# Fitting a minibinder to the helical face of a deoxyribonuclease

A phenylalanine sat near the end of one target helix, flanked by arginines and a turn away from a leucine, offering a greasy patch with a charged rim. The target was a deoxyribonuclease, a DNA-cleaving enzyme, from a jawed vertebrate, and the binder was a helical miniprotein of 75 residues.

Target sequence: ARPPKRFRDARCWVTGFRICSFNVQSFGETKAANQEVMSFLVKILSRCDICLVMEVRDLKILLLSDPTVISNLSLSLSLWHRFDRKHQYVYTASERLGHSSYREQYVFIYRSDVVTVEASYQYREGESETLFTRPPLVVRFHSPRTAIKRFVLICQHTAPGLAVKEIDHLFDVFVEVRTAWDTEDIMLLGDFNAGCRYVPAGAWDGIRLRRHPGFRWLIRDSEDTTVRAHTHCAYDRIVVHGHSLSSAIVPGSAKCFDFKTRFNLTEAEVIE

Starting binder: GKVRLSENELRELENLTKKERERFDRALDEFADNFHERARERGEDDKDEDAFFDRFFQEALQFIKDFLEQLRREN

Structure prediction before any mutation:
């Protein structure tokens, strides 16, 4: 065995480069003030080289964009840097998104000593189109230590009642990104609500992201990505495109974890 | 008892001047260095990652409370 097994207890120590997605479930001022919630969030994030965090809805994210203001999240990240001495964690975030007073942000938290953000943009729809409740944030990462050096992440948290339409529309986002950034190496990830009553078995035939050849869905329909005792649905997904990116995924690495605090993490590993 | 930051303590942190924030950051670095050094000397850090993490955060929160109290005394 190359590294000793007991050094694996730090998790990110033995498994290579890890991309994660995580829905914090209506993360607002109440959860941000709860230090136990924040400690579990930090434990989850310390597993990942890049982590998408969804359902961040509190003014706290605005405070993170102002470096002179300390919030509970910013403080937790600051303490986390000092706990995890091997890595520096930074973030990039979307605008506040949604059609109503209830708004959410996408946040990518990533290890700045391992990856950098080369480019990003907020997907914009045309004037007559409102096909996404929360349009994706699109980010191109440069990762010099992995087999694939550059790849794009397109994130999405669908509205459950519009999941079929919004998952299908991600194909249009993929086409735009492929053209604009001249790359095939694109991963789409997040809480797609891609199962059970929100995407019935018969609806998959109409979803281009599912049907178009070249997309590989790493989280199977039979997976349970929820934390609810009586719900077993594969809402969270990781979808890869591109021969280079697809070949760089460690076989069998895509999976879900159920943490004791009712948080569920979806992840996949990239070959270093 | 479990240590928590109150709403007022969070507000005090939010309102730190640039000089006070720099001082706060340096103080946290020193706390973290000391915490890790003590843990390494005792061999405590690798067997229960959750407990080790929880102890770090609890001691850090208490350190922050003490820092704010000291800052108030100086003003």
């Amino acid at each position: 065995a190359r590294p000793p097994k007991r050094f694996r207890d730090a998790r990110c120590w033995v498994t290579g480069f890890r991309i994660c997605s995580f829905n914090v479930q209506s993360f607002g001022e109440t959860k941000a003030a709860n230090q136990e919630v924040m400690s579990f969030l930090v434990k989850i994030l310390s597993r990942c080289d890049i982590c998408l965090v969804m359902e961040v809805r509190d003014l706290k994210i605005l405070l993170l964009s102002d470096p002179t203001v300390i919030s509970n999240l910013s403080l937790s990240l600051s303490l986390w840097h000092r706990f995890d001495r091997k890595h520096q964690y930074v973030y990039t975030a979307s605008e506040r998104l949604g059609h109503s007073s209830y708004r959410e942000q996408y946040v990518f938290i990533y290890r700045s000593d391992v990856v950098t953000v080369e480019a990003s943009y907020q997907y914009r729809e045309g004037e007559s189109e409102t096909l996404f409740t929360r349009p994706p944030l699109v980010v191109r990462f440069h990762s010099p230590r992995t087999a694939i050096k550059r790849f794009v992440l397109i994130c999405q948290h669908t509205a459950p009642g519009l999941a079929v339409k919004e998952i299908d529309h991600l194909f249009d986002v993929f086409v735009e990104v492929r053209t604009a950034w001249d790359t095939e190496d694109i991963m789409l990830l997040g809480d797609f609500n891609a199962g059970c009553r929100y995407v019935p078995a018969g609806a998959w035939d109409g979803i281009r992201l599912r049907r178009h050849p070249g997309f590989r869905w790493l989280i199977r329909d039979s997976e349970d990505t929820t934390v609810r005792a009586h719900t077993h649905c594969a809402y969270d997904r990781i979808v890869v495109h591109g021969h280079s990116l697809s070949s760089a995924i460690v076989p069998g690495s895509a999976k879900c974890f159920d943490f004791k605090t009712r948080f569920n993490l979806t992840e996949a590993e990239v070959i270093e | 008892g479990k240590v928590r930051l109150s709403e007022n303590e969070l507000r005090e942190l939010e309102n730190l001047t640039k000089k006070e924030r720099e001082r706060f950051d340096r103080a946290l670095d020193e706390f973290a260095d000391n915490f890790h050094e003590r843990a390494r000397e005792r061999g405590e850090d690798d067997k229960d990652e959750d407990a080790f993490f929880d102890r770090f955060f609890q001691e850090a929160l208490q350190f922050i409370k003490d820092f704010l109290e000291q800052l108030r005394r100086e003003n």

All structures and binding effects described here were computed rather than measured.

That phenylalanine was the target's F83. In the starting model, the binder's third helix laid F52, F53, F56, F57 and A60 across the patch formed by F83 and L79. Its second helix paired D25 and D29 with target R82, and D33 with target R85. Each candidate was built on, and compared with, the best design so far, called the reference.

## 1. L28K

With L28K installed, the binder was predicted to be inferior. L28, on the second helix, had rested against target L79 and R82, whereas the lysine candidate found no reliable binding mode. A positive charge probably sat poorly between a leucine and an arginine.

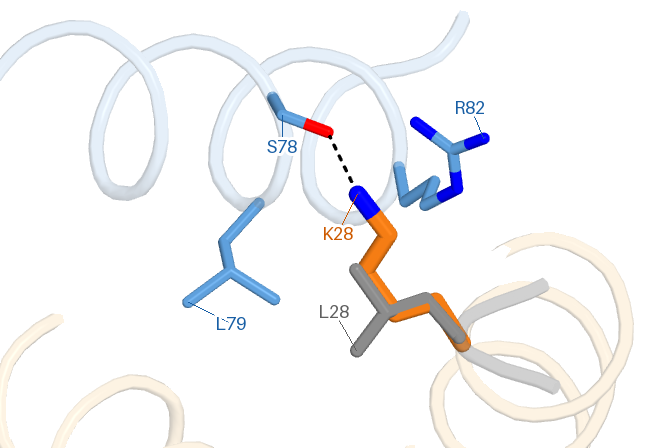
L28K near target S78, L79 and R82, with the old side chain gray, the new one orange and target residues blue. Dashes in these pictures mark polar contacts in a single prediction; some don't hold up in repeat predictions, and the text doesn't count them.

## 2. D46M and F56L

Once D46M and F56L were introduced, the modelled interaction weakened greatly. Binder D46, in a loop, had no lasting contact with the target, while F56 had touched target L79, R82 and F83. The candidate could not be placed with confidence. Losing a central ring may have contributed, but the two changes could not be separated.

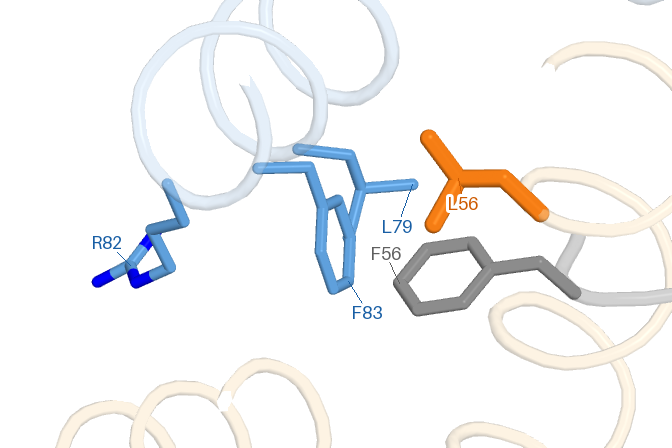
F56L beside target L79, R82 and F83.

## 3. R55M

The computed expectation was that R55M left binding about unchanged. Neither side chain at this third-helix position engaged the target, although binder F53 picked up a contact with target W80. The starting design remained the reference.

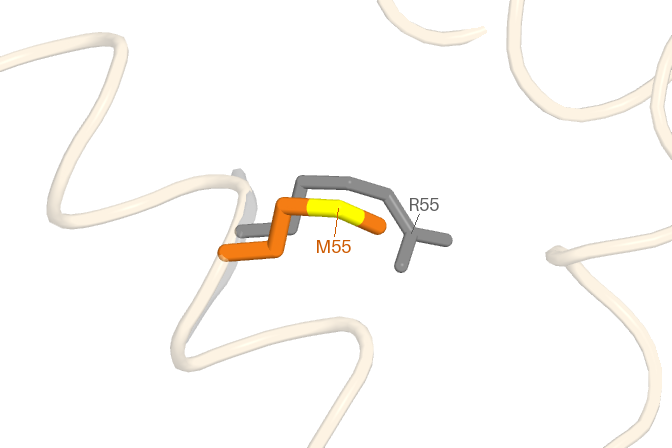
R55M, with no target residue close enough to draw.

## 4. E49R and F53W

According to the prediction, E49R with F53W made the binder better at holding the target. Both lay on the third helix. E49 had made no stable contact, but R49 formed a salt bridge with target D84. F53 had packed against target S39, V42, K43 and F83; W53 also reached L79 and W80, and hydrogen-bonded to S39, including its backbone.

Tryptophan offers a broader ring and an NH donor, which plausibly suited this partly polar space between target helices. The binder also shifted, bringing its E14 against target I70 and its F57 against Q35. Neither change could be credited alone, and both passed into the new reference.

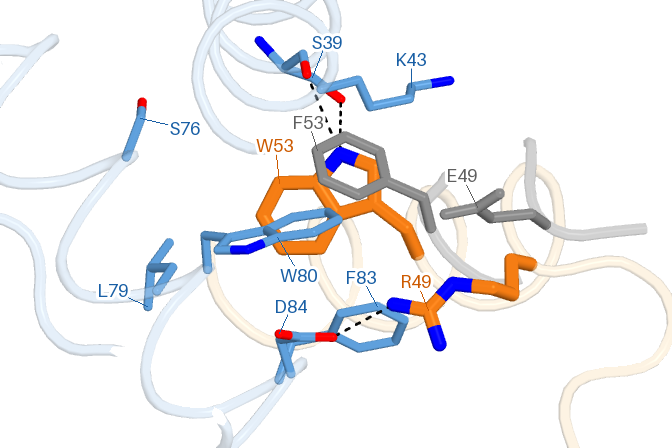
F53W and E49R among target S39, K43, L79, W80, F83 and D84.

## 5. L16F

With L16F in place, the binder came out roughly equivalent in the prediction. This loop position stayed clear of the target with either residue, so the ring apparently had nothing to grip. The change was not kept.

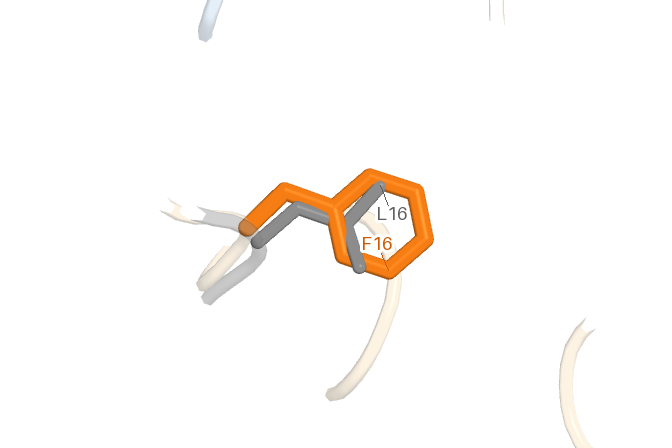
L16F, with the old binder laid onto the new pose and no target residue near enough to show.

## 6. L5F and A60R

Once L5F and A60R went in, predicted binding weakened sharply. Binder L5, in the opening loop, had made a backbone hydrogen bond with target Q35, and A60 had nestled against target L79. No convincing complex emerged afterwards. A long, charged arginine may have crowded a spot that suited a methyl group, though L5F could share the blame.

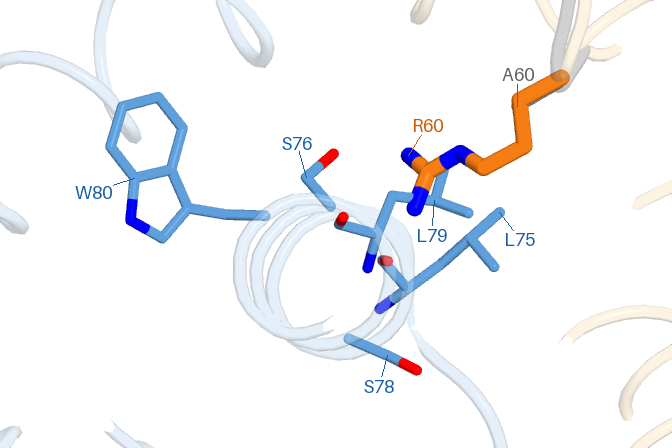
A60R near target L75, S76, S78, L79 and W80, with the candidate laid onto the earlier design's pose.

## 7. D33R

The model suggested that D33R made little difference to binding. The binder's salt bridge to target R85 disappeared, the arginine found no partner, and binder E14 slipped off target I70. That bridge was probably worth little, as is common for ion pairs exposed to water. The reference kept D33.

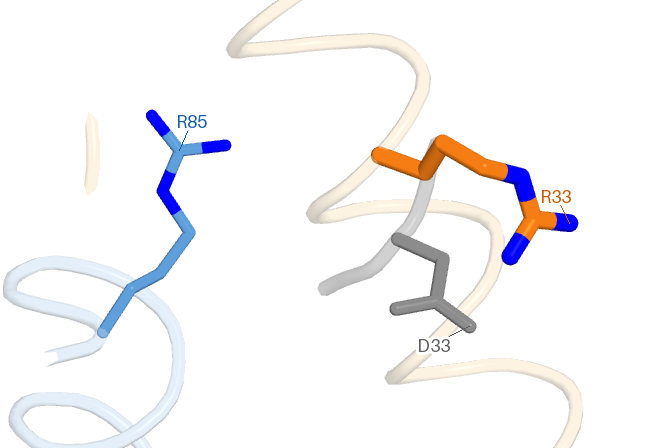
D33R beside target R85.

## 8. F56S

By the prediction, F56S left the binder worse at holding the target. The ring had spanned target L79, R82 and F83, but serine reached only F83. Binder H36 and W53 lost their hydrogen bonds to the backbone of target R82 and S39, respectively, and binder F57 left Q35.

New contacts, including binder F31 and A32 against F83, did not compensate. Together with the earlier candidate containing F56L, this suggested that the patch favored a full aromatic ring here.

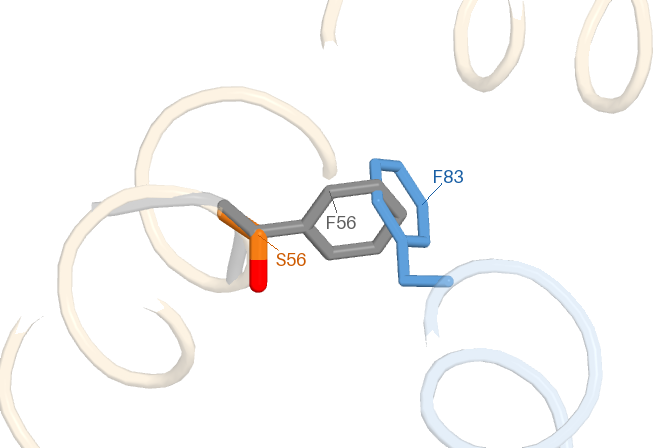
F56S next to target F83, with the old binder laid onto the new pose.

## 9. D29W

With D29W installed, the binder was expected to perform about as well as the reference. The second helix traded a salt bridge with target R82 for packing against R82 and F83. As the pose moved, binder L28 and A32 gained contact with F83, while L28 and H36 lost their hold on R82. Gains and losses seemed to cancel, and D29 stayed.

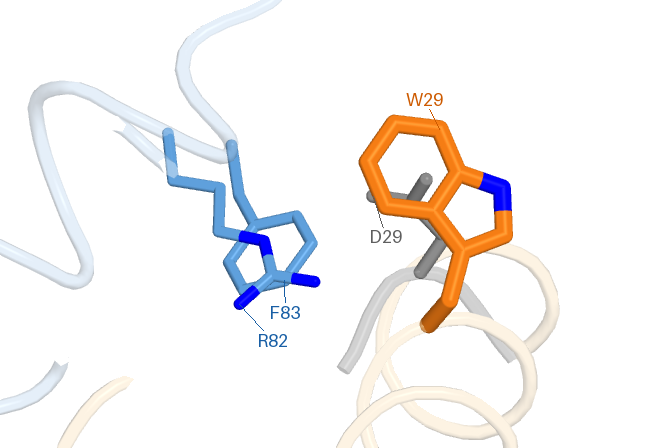
D29W against target R82 and F83.

## 10. D50Y

Once D50Y was introduced, the computed interaction strengthened. The aspartate, early in the third helix, had packed against target K43 without forming a salt bridge. Tyrosine kept that contact and reached target F259 as well. Its ring probably offered a better surface for the lysine's hydrocarbon stem and the neighboring phenylalanine. This candidate became the reference.

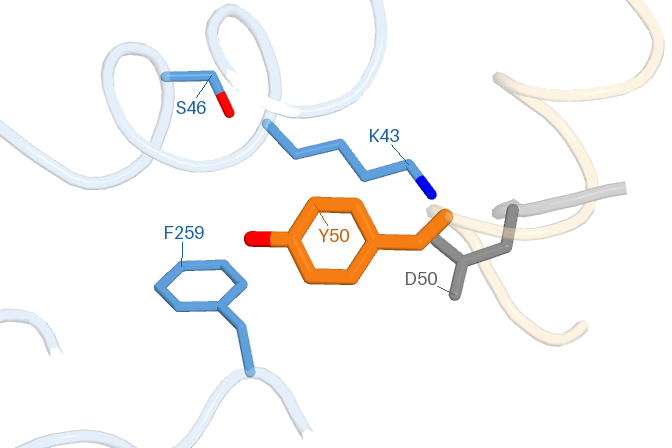
D50Y near target K43, S46 and F259.

## 11. E37R and F52L

The prediction was that E37R and F52L together strengthened binding. Position 37, on the second helix, made no persistent target contact before or after, and L52 touched target F83 just as F52 had. Elsewhere, binder R21 lost its packing on target I70, and binder L61 on Q35. These contacts did not explain the gain or show which change produced it. Both were carried into the new reference.

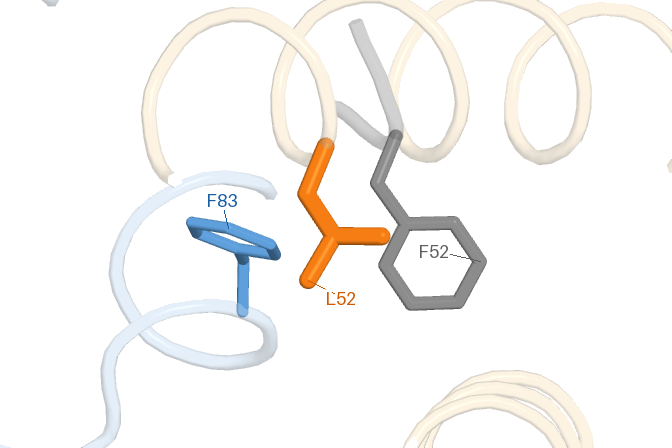
F52L beside target F83.

## 12. F31Q

According to the model, F31Q made the binder neither clearly better nor worse at holding the target. This second-helix position had no regular partner on the target with either residue, which probably explained the indifference. F31 was retained.

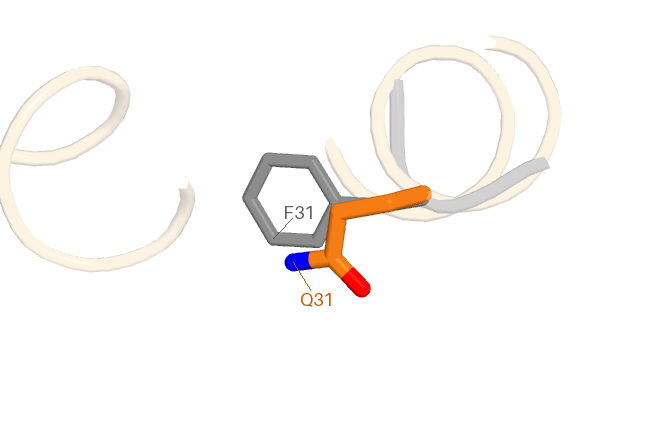
F31Q, with no target residue within drawing range.

## 13. D46G

With D46G in the loop, the binder was predicted to be about equivalent. Neither residue held the target, though binder E14 gained a hydrogen bond to the backbone of target I70. The aspartate thus looked dispensable, which made F56L more suspect in candidate 2 without clearing the methionine. The reference stood.

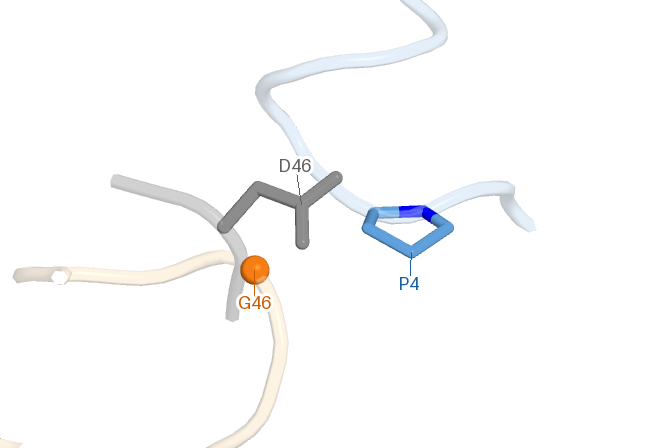
D46G near target P4.

## 14. K2P

Once K2P was made, the modelled interaction persisted largely unaltered. Lysine and proline both leaned on target E36 from the binder's opening loop, so the positive charge seemed unnecessary there. The change was not adopted.

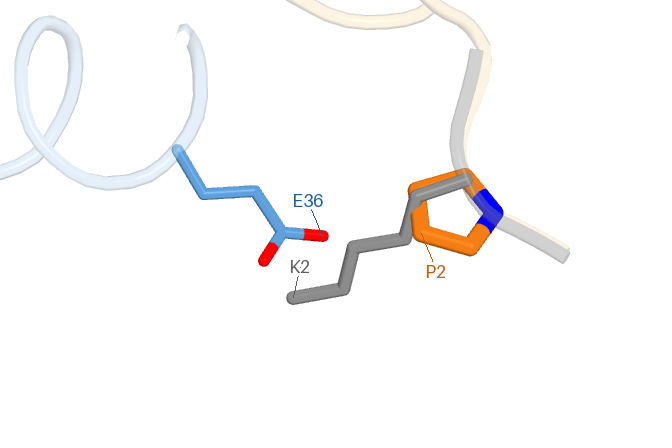
K2P beside target E36.

## 15. L28A and F57W

The calculation indicated that L28A with F57W weakened binding. Alanine still touched target R82 but no longer reached L79. On the third helix, W57 met the same target residues as F57: Q35, S39, S76 and L79. Lost packing on L79 was a plausible cause, consistent with L28K, although the bulkier tryptophan might also have fitted poorly. Neither change was kept.

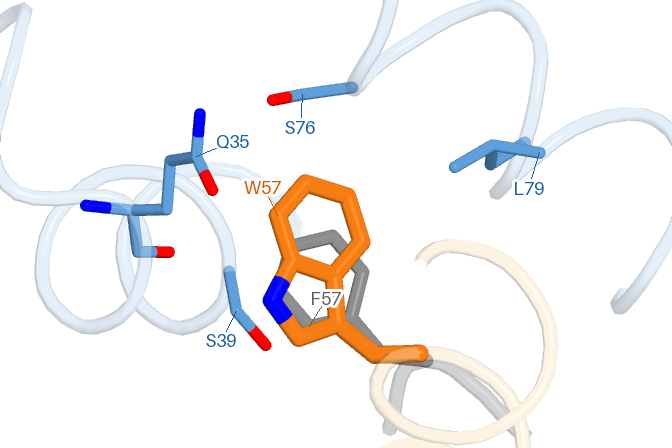
F57W among target Q35, S39, S76 and L79.

## The resulting design

The best design was candidate 11, carrying E37R, E49R, D50Y, F52L and F53W. It was predicted to bind far better than the starting design, with a confidently modelled interface.

Final binder: GKVRLSENELRELENLTKKERERFDRALDEFADNFHRRARERGEDDKDRYALWDRFFQEALQFIKDFLEQLRREN

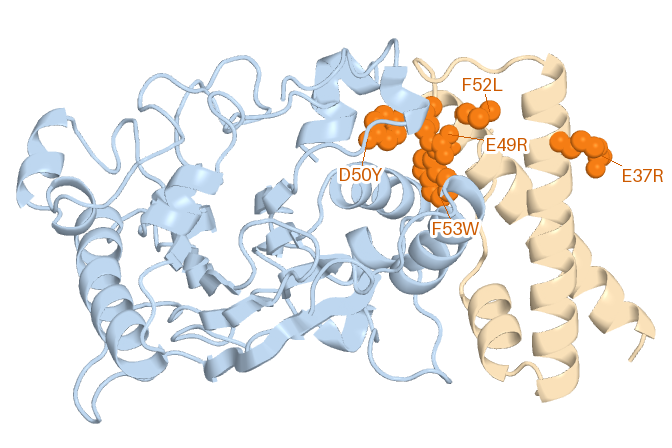
The final complex, with the target pale blue, the binder pale orange and side chains that differ from the start as orange spheres.

## What the target wanted

The predictions favored a nonpolar core over target L79 and F83, with leucine at binder position 28, phenylalanines at 56 and 57, and a small alanine at 60. Leucine sufficed at 52, alongside E37R. The clearest single gain was tyrosine at 50, against target K43. Tryptophan at 53, hydrogen-bonding to target S39, and arginine at 49, pairing with target D84, were favored as a pair.

Around the rim, the best model kept binder R4 against target E36, D54 against K43, and acidic residues at 25, 29 and 33 against R82 and R85. Those at 29 and 33 could each be replaced at little predicted cost, and single changes away from the interface achieved little.

The predictions argued against shrinking F56 or putting a positive charge beside target L79 at position 28. Alanine at 28, tryptophan at 57 and arginine at 60 also warranted caution, though each was tried only alongside another change.